User: An arginine in a loop of my target sits between two helices of the starting binder. The target is a DUF2087 domain-containing protein from Microbacterium sp. GCS4, and the binder is an 88-residue minibinder.

Target sequence: MIRGEDNPIDLSRWIDADGRITQYPRRAAARAALLQTIGEGLLQPGEHLTEPEVNSRLERHTDDIPTLRRYLIVHGVLSRDADGSAYWRT

Starting binder: QISSKDIDKFVNELNKELSKHLKKVGGDKEEDQDALLAAKLKLVDALEGFSEEEEYEVYQFILKNIDKIKSAEDFEKVAQKAIKKVQQ

This is the structural model for those sequences.
């Protein structure tokens, strides 16, 4: 994991040292940076996961898994099938 | 005097209260929640350029009218009213 020097936006307002989200940024630039950072650590390019598998990985970051998953989808960090059977990095 | 941090805290409270409310009225299906998040993001874009006091007033108005929100469409209507009221 590369720290500080490869992260031009300071995310400490919204995520703690353990990687748990304390609040979602209201501004689009900060929110996109947080979600992109989470998504890059969550799935490798080319991985396809079921929803339970995605949820298992999201547990590191939040107790409110549906909310984080939704942020990742709406922001285009993750993609999913129409029926929600598979998730992957957009 | 309202800081950006105060607004962040209030928005977090608003989102929690809205989530509880929508669960109660049956507006929490996956598709409904996607549309709601998109509507919230559209609001954030519309508030670009507002002063922090104006932005705070918009969020306060939305919380005060939470009982009128059962859908993303309702959220957008309440948000539009809030913007008009703050800018009059």
């Amino acid at each position: 994991m590369i720290r500080g020097e490869d992260n031009p936006i300071d995310l400490s307002r919204w995520i703690d040292a353990d990687g748990r989200i304390t609040q979602y940024p209201r501004r689009a630039a900060a929110r996109a940076a947080l979600l992109q950072t989470i998504g890059e650590g969550l799935l490798q390019p080319g991985e396809h996961l079921t929803e339970p598998e995605v949820n298992s990985r999201l547990e590191r970051h939040t107790d409110d898994i549906p909310t984080l998953r939704r942020y990742l989808i709406v922001h285009g960090v993750l993609s999913r099938d129409a029926d929600g059977s598979a998730y992957w990095r957009t | 005097q309202i800081s950006s941090k105060d607004i962040d805290k209030f928005v977090n409270e608003l989102n929690k209260e809205l989530s509880k409310h929508l669960k109660k009225v049956g507006g929490d299906k996956e598709e409904d929640q996607d549309a709601l998040l998109a509507a919230k993001l559209k609001l954030v874009d519309a508030l670009e350029g507002f002063s922090e006091e104006e932005e705070y007033e918009v969020y306060q108005f939305i919380l005060k009218n939470i009982d009128k929100i059962k859908s993303a469409e309702d959220f957008e209507k309440v948000a539009q009213k809030a913007i008009k009221k703050v800018q009059q």

How do they meet?

Expert: That arginine is the target's R26, met by binder helices 1 and 3. Helix 2 lies across the target's R31, R70, Y71, V74 and H75. Every structure and every shift in binding here comes from computation, not measurement.

User: Is the binder swap D8F worth pursuing?

Expert: No, it is predicted to bind far worse. In helix 1, D8 forms salt bridges with the target's R13 and R26, which an uncharged ring cannot do. The variant has no reliable pose, so the new contacts are unknown.

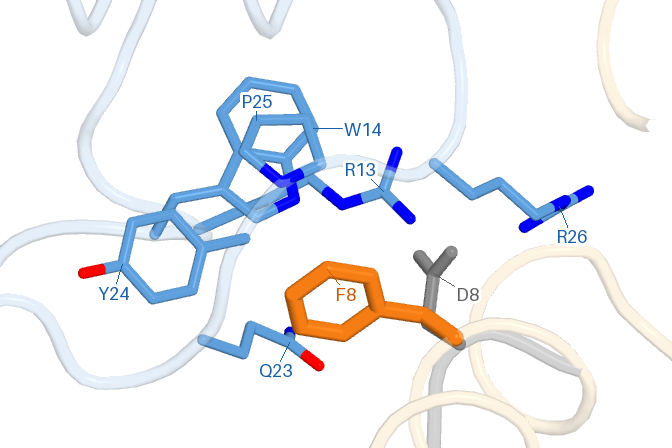
D8F laid onto the earlier pose near R13 and R26, with the old side chain gray, the new orange and target residues blue. These views use one predicted model apiece and draw its polar contacts as dashes; the text counts only contacts that most of the models share.

User: Does I7K, next door, strengthen binding?

Expert: No, predicted binding gets weaker. I7 rests against the target's R26. The variant's placement is uncertain, but lysine plausibly brings repulsion where a nonpolar side chain suited the arginine.

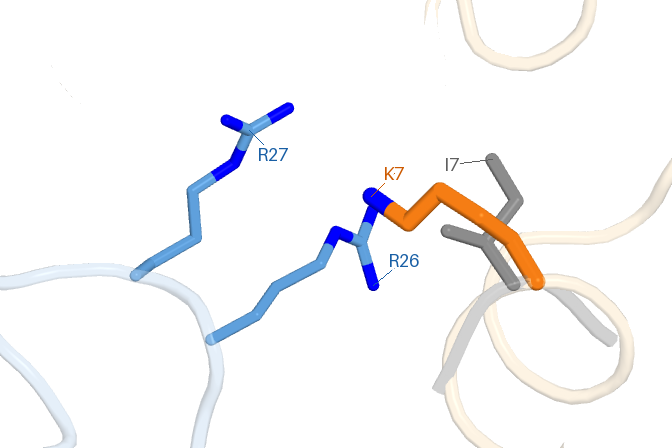
I7K laid onto the earlier pose beside target R26 and R27.

User: If the binder carried D8V, would binding get stronger?

Expert: No, it is expected to weaken, though less than with phenylalanine. Again no dependable pose emerges. With both a small and a large hydrophobic residue falling short, the lost charge pairing with the target's R13 and R26 is the likely cause.

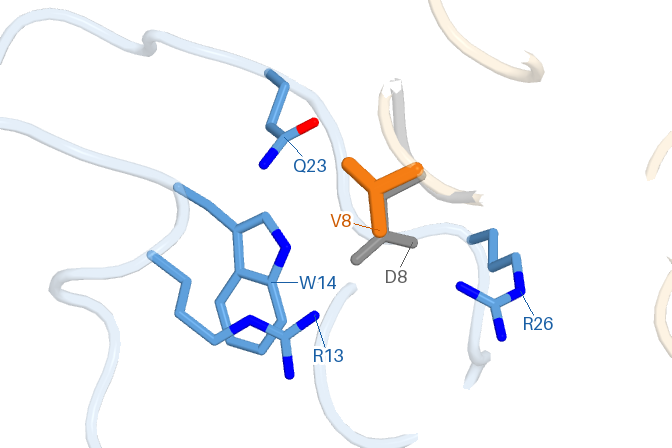
D8V laid onto the earlier pose near target R13, W14, Q23 and R26.

User: Does L41F, in helix 2, undermine what the binder already does well?

Expert: No, it builds on it, with better predicted binding. Leucine touches the target's R31 and H75, while phenylalanine also reaches Y71 and V74. The broader ring may cover this partly nonpolar patch more fully. This variant becomes the current lead.

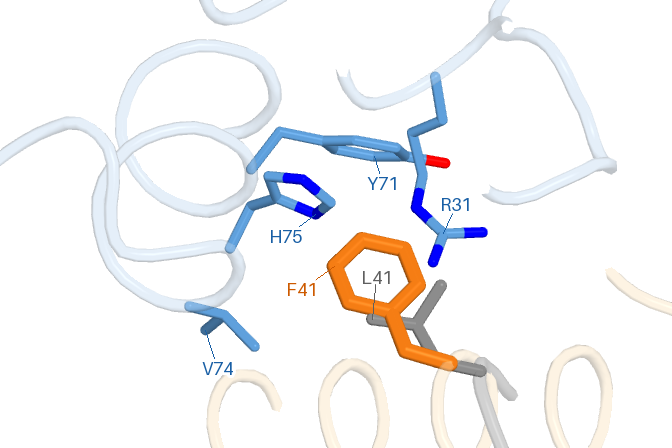
L41F among target R31, Y71, V74 and H75.

User: Does V44S, a turn further along, weaken the interaction?

Expert: No, the modelled interaction tightens greatly. Valine leans on the target's R26 and R27. Serine still touches R26, hydrogen bonds to its backbone, and bonds to R27 through its own backbone. Binder D8 and E48 also gain contact with target W14 and R27, respectively. A small polar residue probably lets the loop settle closer. V44S joins L41F in the current lead.

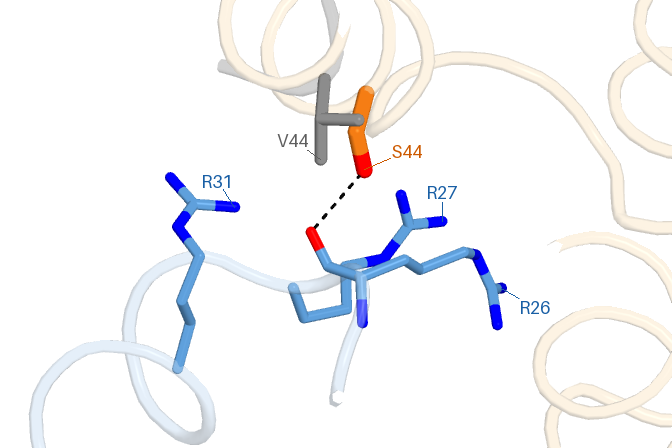
V44S beside target R26, R27 and R31.

User: Is F41Y worth pursuing?

Expert: No, predicted binding is far worse. Tyrosine adds a hydrogen bond to the target's R31 but loses contact with Y71. The binder's D45 also loses its salt bridge to R31, and D34 stops resting against target R70. Accommodating the hydroxyl seems to cost more than its bond returns.

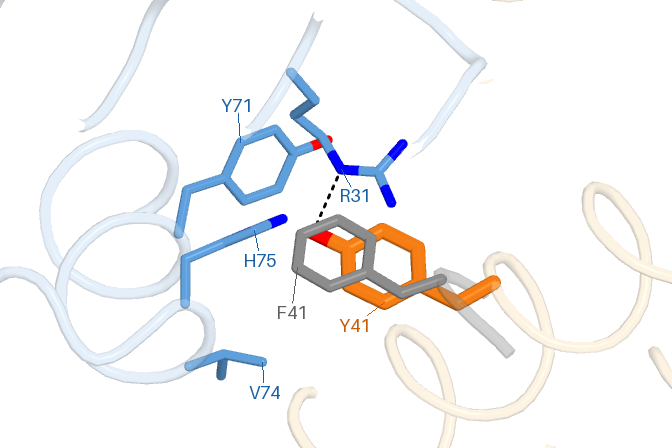
F41Y among target R31, Y71, V74 and H75.

User: Does S4P, early in helix 1, strengthen binding?

Expert: No, computed binding gets weaker. S4 hydrogen bonds to the target's R26 through both side chain and backbone, whereas proline only grazes it. Proline has neither a hydroxyl nor a backbone NH, which may explain the loss.

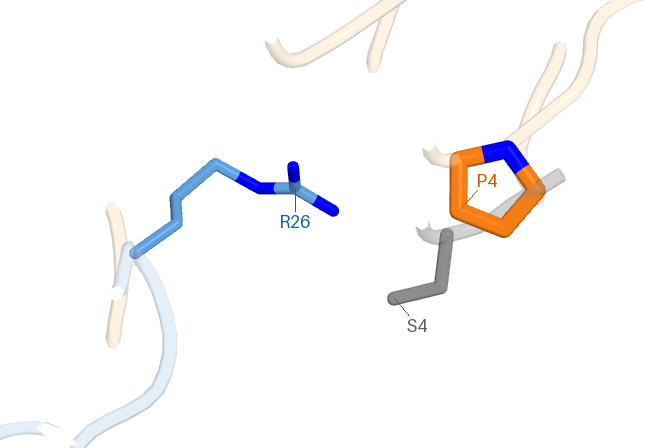
S4P next to target R26.

User: With E52L in helix 3, would binding get stronger?

Expert: No, it is expected to stay about the same. E52 has no lasting target contact, and leucine just brushes the target's R26 and R27. Binder E48 gains a hydrogen bond to the backbone of target A28, while S44 loses its bond to R27. The swap is not kept.

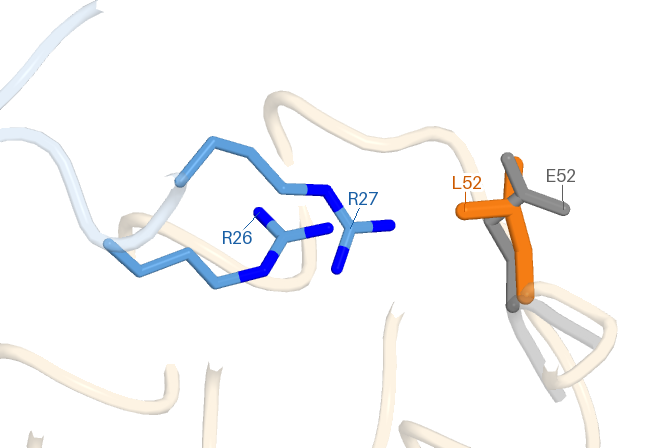
E52L near target R26 and R27.

User: Does I7T/D45N/L47E/E55R undermine the current lead?

Expert: Yes, predicted binding falls sharply. E55 had salt bridges to the target's R26 and R27, and arginine instead puts positive charge near R27. N45 gives up the bridge to R31, T7 no longer holds against R26, and position 47 stays marginal. Binder S4 also loses its bonds to R26. Despite gains elsewhere, poorer charge matching is a plausible cause, though no swap can be singled out.

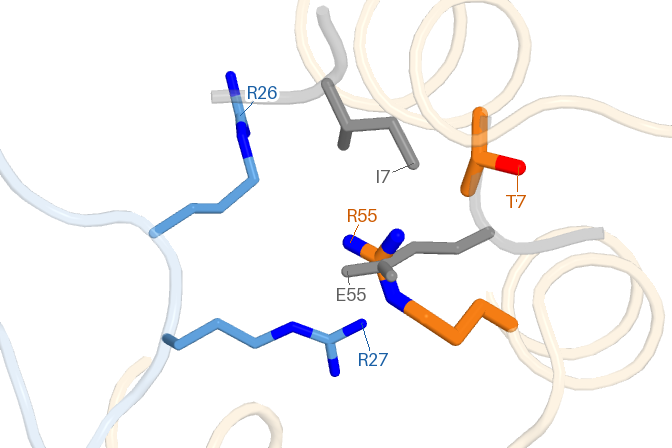
E55R and I7T near target R26 and R27.

User: Does E48Q, in helix 2, weaken the interaction?

Expert: No, the modelled interaction is essentially unaffected. Both side chains lie against the target's R27, suggesting that this contact needs no charge. Binder S44 gains a hydrogen bond to R27, while D45 loses its bridge to target R31. The current lead keeps E48.

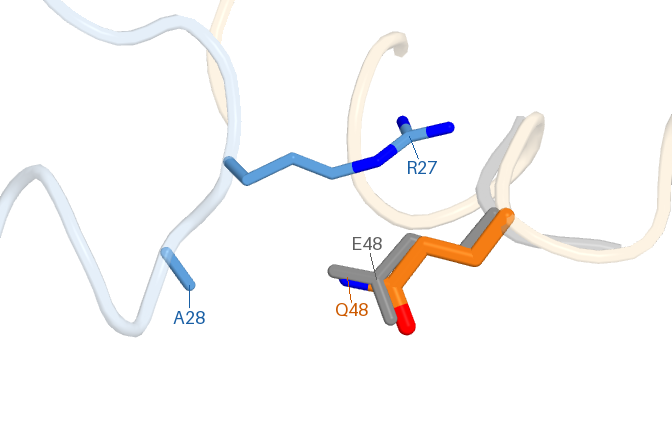
E48Q beside target R27 and A28.

User: Is V11I, in helix 1, worth pursuing?

Expert: Not for binding, which is predicted to be unchanged. Either residue only skims the target's R26, so the extra carbon seems to add little. Nearby, binder D8 trades contact with target W14 for Q23, and K5 and S44 lose contacts. V11 stays.

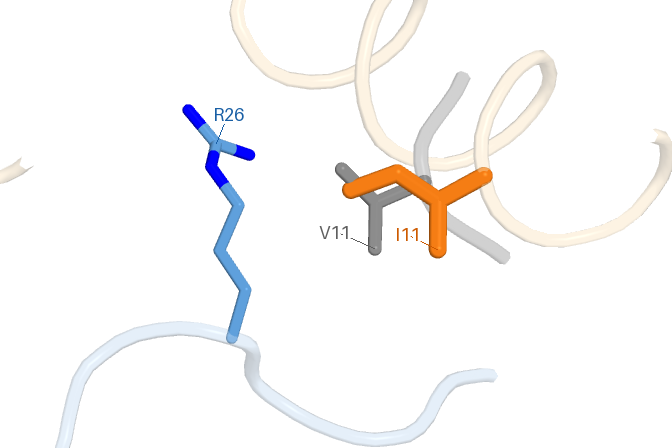
V11I near target R26.

User: Does S4D/K5N/N15Q/S19T strengthen binding?

Expert: Yes, predicted binding improves. In helix 1, D4 keeps the backbone bond to the target's R26 and adds salt bridges to R13 and R26. K5 merely lay against R13, whereas N5 hydrogen bonds to R13 and Q23. Position 15 still just brushes Y71, and 19 makes no stable contact. Binder V11, N12 and K40 also gain contacts with target R26, Y24 and Y71, respectively. Adding an acid and removing a lysine should suit these arginines, but the credit belongs to the set. All four swaps enter the current lead.

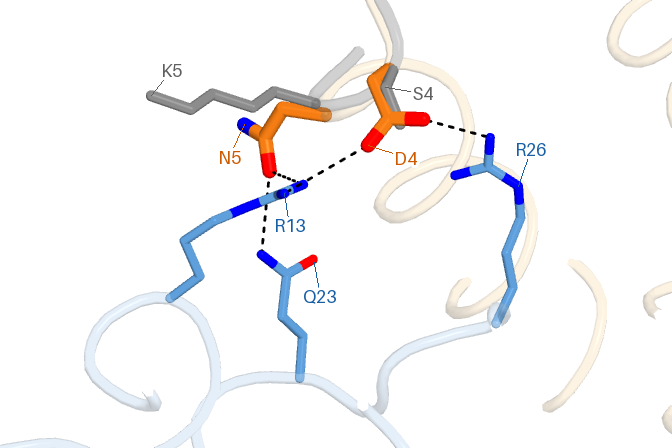
S4D and K5N beside target R13, Q23 and R26.

User: If the binder carried K9Q, would binding get stronger?

Expert: No, it is expected to stay about level. Lysine and glutamine at this helix 1 position both make only glancing contact with the target's Q23, probably too little to matter. K9 remains.

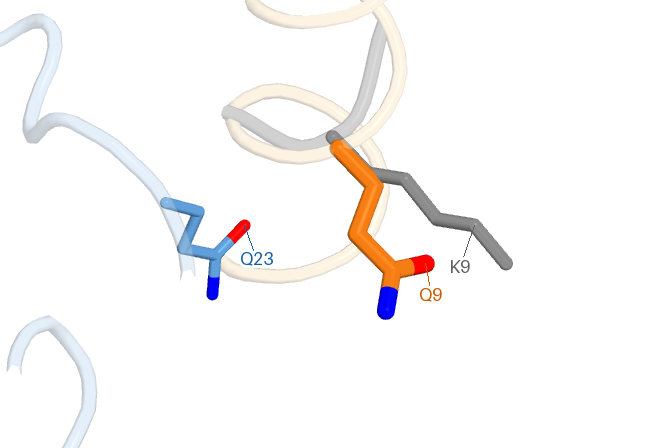
K9Q near target Q23.

User: Does E30D/F41S/D45A/E55D undermine the current lead?

Expert: Yes, modelled binding is much worse. The shorter D30 keeps a salt bridge to the target's R70 but loses R69, and D55 keeps R26 but loses R27. A45 cannot bridge to R31, and S41 gives up nearly all the ring's contact with R31, Y71, V74 and H75. Every swap shortens a side chain, so lost reach and coverage may add up, in unknown shares.

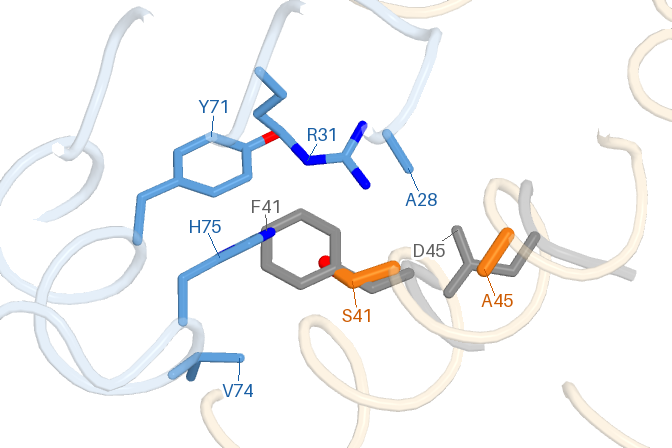
F41S and D45A near target A28, R31, Y71, V74 and H75.

User: Does N12D/Q15E/E30A/S44W weaken the interaction?

Expert: Yes, the prediction is far weaker. W44 presses against the target's P25, R26 and R31, but the backbone bond to R27 goes, and binder D8 loses its close fit with W14 and R26. A30 drops the salt bridges to target R69 and R70. D12 bonds to Q23 but leaves Y24, and E15 loses a faint contact with Y71. Tryptophan may crowd the loop, although this step cannot separate that from the other losses.

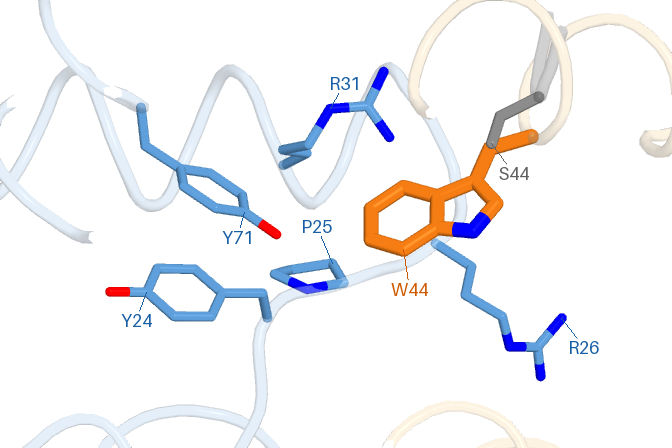
S44W among target Y24, P25, R26, R31 and Y71.

User: Is N5D/Q33L/F41I/E57Q worth pursuing?

Expert: Not for binding, as the computed result is about the same. D5 turns the hydrogen bond with the target's R13 into a salt bridge and keeps Q23. L33 rests on R70 as glutamine did, and position 57 stays away from the interface. I41 holds R31 and Y71 but lets go of V74 and H75. Gains and losses could be cancelling, and none of these swaps is kept.

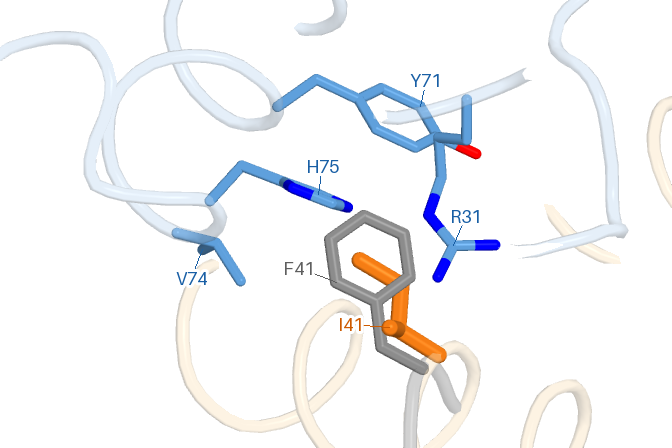
F41I near target R31, Y71, V74 and H75.

User: Does N5D alone strengthen binding?

Expert: No, predicted binding stays about the same. The salt bridge to the target's R13 again replaces a hydrogen bond, and the bond to Q23 persists. With binder D4 and D8 already pairing with R13, another acid may have little to offer. N5 stays, and it now seems unlikely that D5 hid a large loss in the previous step.

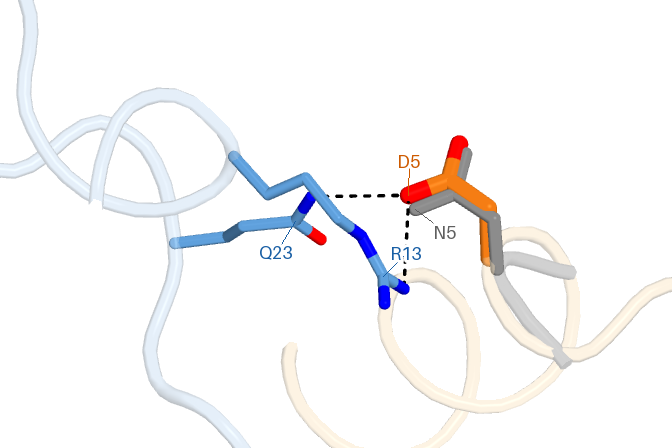
N5D beside target R13 and Q23.

User: If the binder went back with F41L, would binding get stronger?

Expert: No, it is expected to stay about the same, so F41 is retained. Leucine touches the target's R31 and Y71 but not V74 or H75, and binder D34 loses some contact with target R70. The contacts don't fully explain why phenylalanine helped earlier yet offers no clear edge now. Its benefit may depend on the surrounding design.

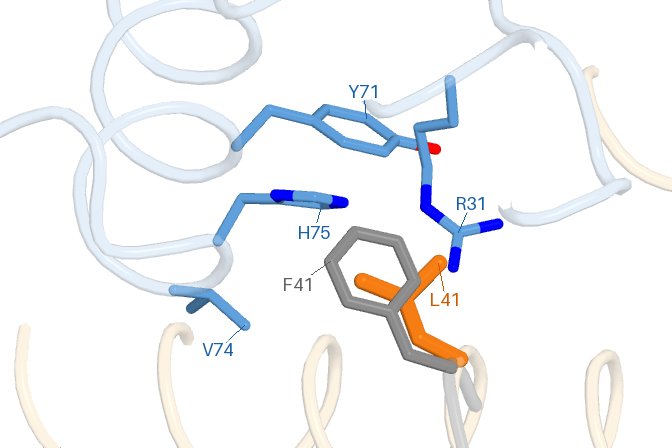
F41L near target R31, Y71, V74 and H75.

User: Which design is best overall?

Expert: The one carrying S4D/K5N/N15Q/S19T/L41F/V44S. It is predicted to bind far better than the start, with a confidently modelled interface.

Final binder: QISDNDIDKFVNELQKELTKHLKKVGGDKEEDQDALLAAKFKLSDALEGFSEEEEYEVYQFILKNIDKIKSAEDFEKVAQKAIKKVQQ

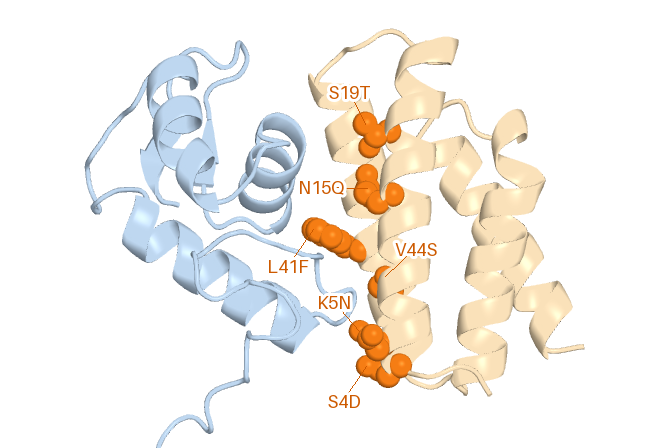
The final complex, with the target pale blue, the binder pale orange and side chains that differ from the start as orange spheres.

User: What does this target want from a binder?

Expert: The predictions favor acids facing its arginines. Binder D4 and D8 meet the target's R13 and R26, E55 meets R26 and R27, D45 meets R31, and E30 and D34 serve the R69, R70 and R80 cluster. D8 has the clearest support, since the other acids were changed only in groups or not at all.

They also favor a small polar serine at binder position 44 against the R26 loop, nonpolar I7 beside R26, and hydrophobic side chains at 37 and 41 over the target's Y71 and V74. Phenylalanine suits 41, though leucine keeps pace in the final design. Asparagine or aspartate serves at 5, and the swaps tried at 9, 11, 48 and 52 make little difference.

The predictions disfavor hydrophobic replacements for D8, proline at 4, tyrosine at 41 and lysine at 7. On weaker evidence from grouped swaps, they also argue against positive charge at 55, bulk at 44, a tiny residue at 41, and shortening or removing the acids that reach the arginines.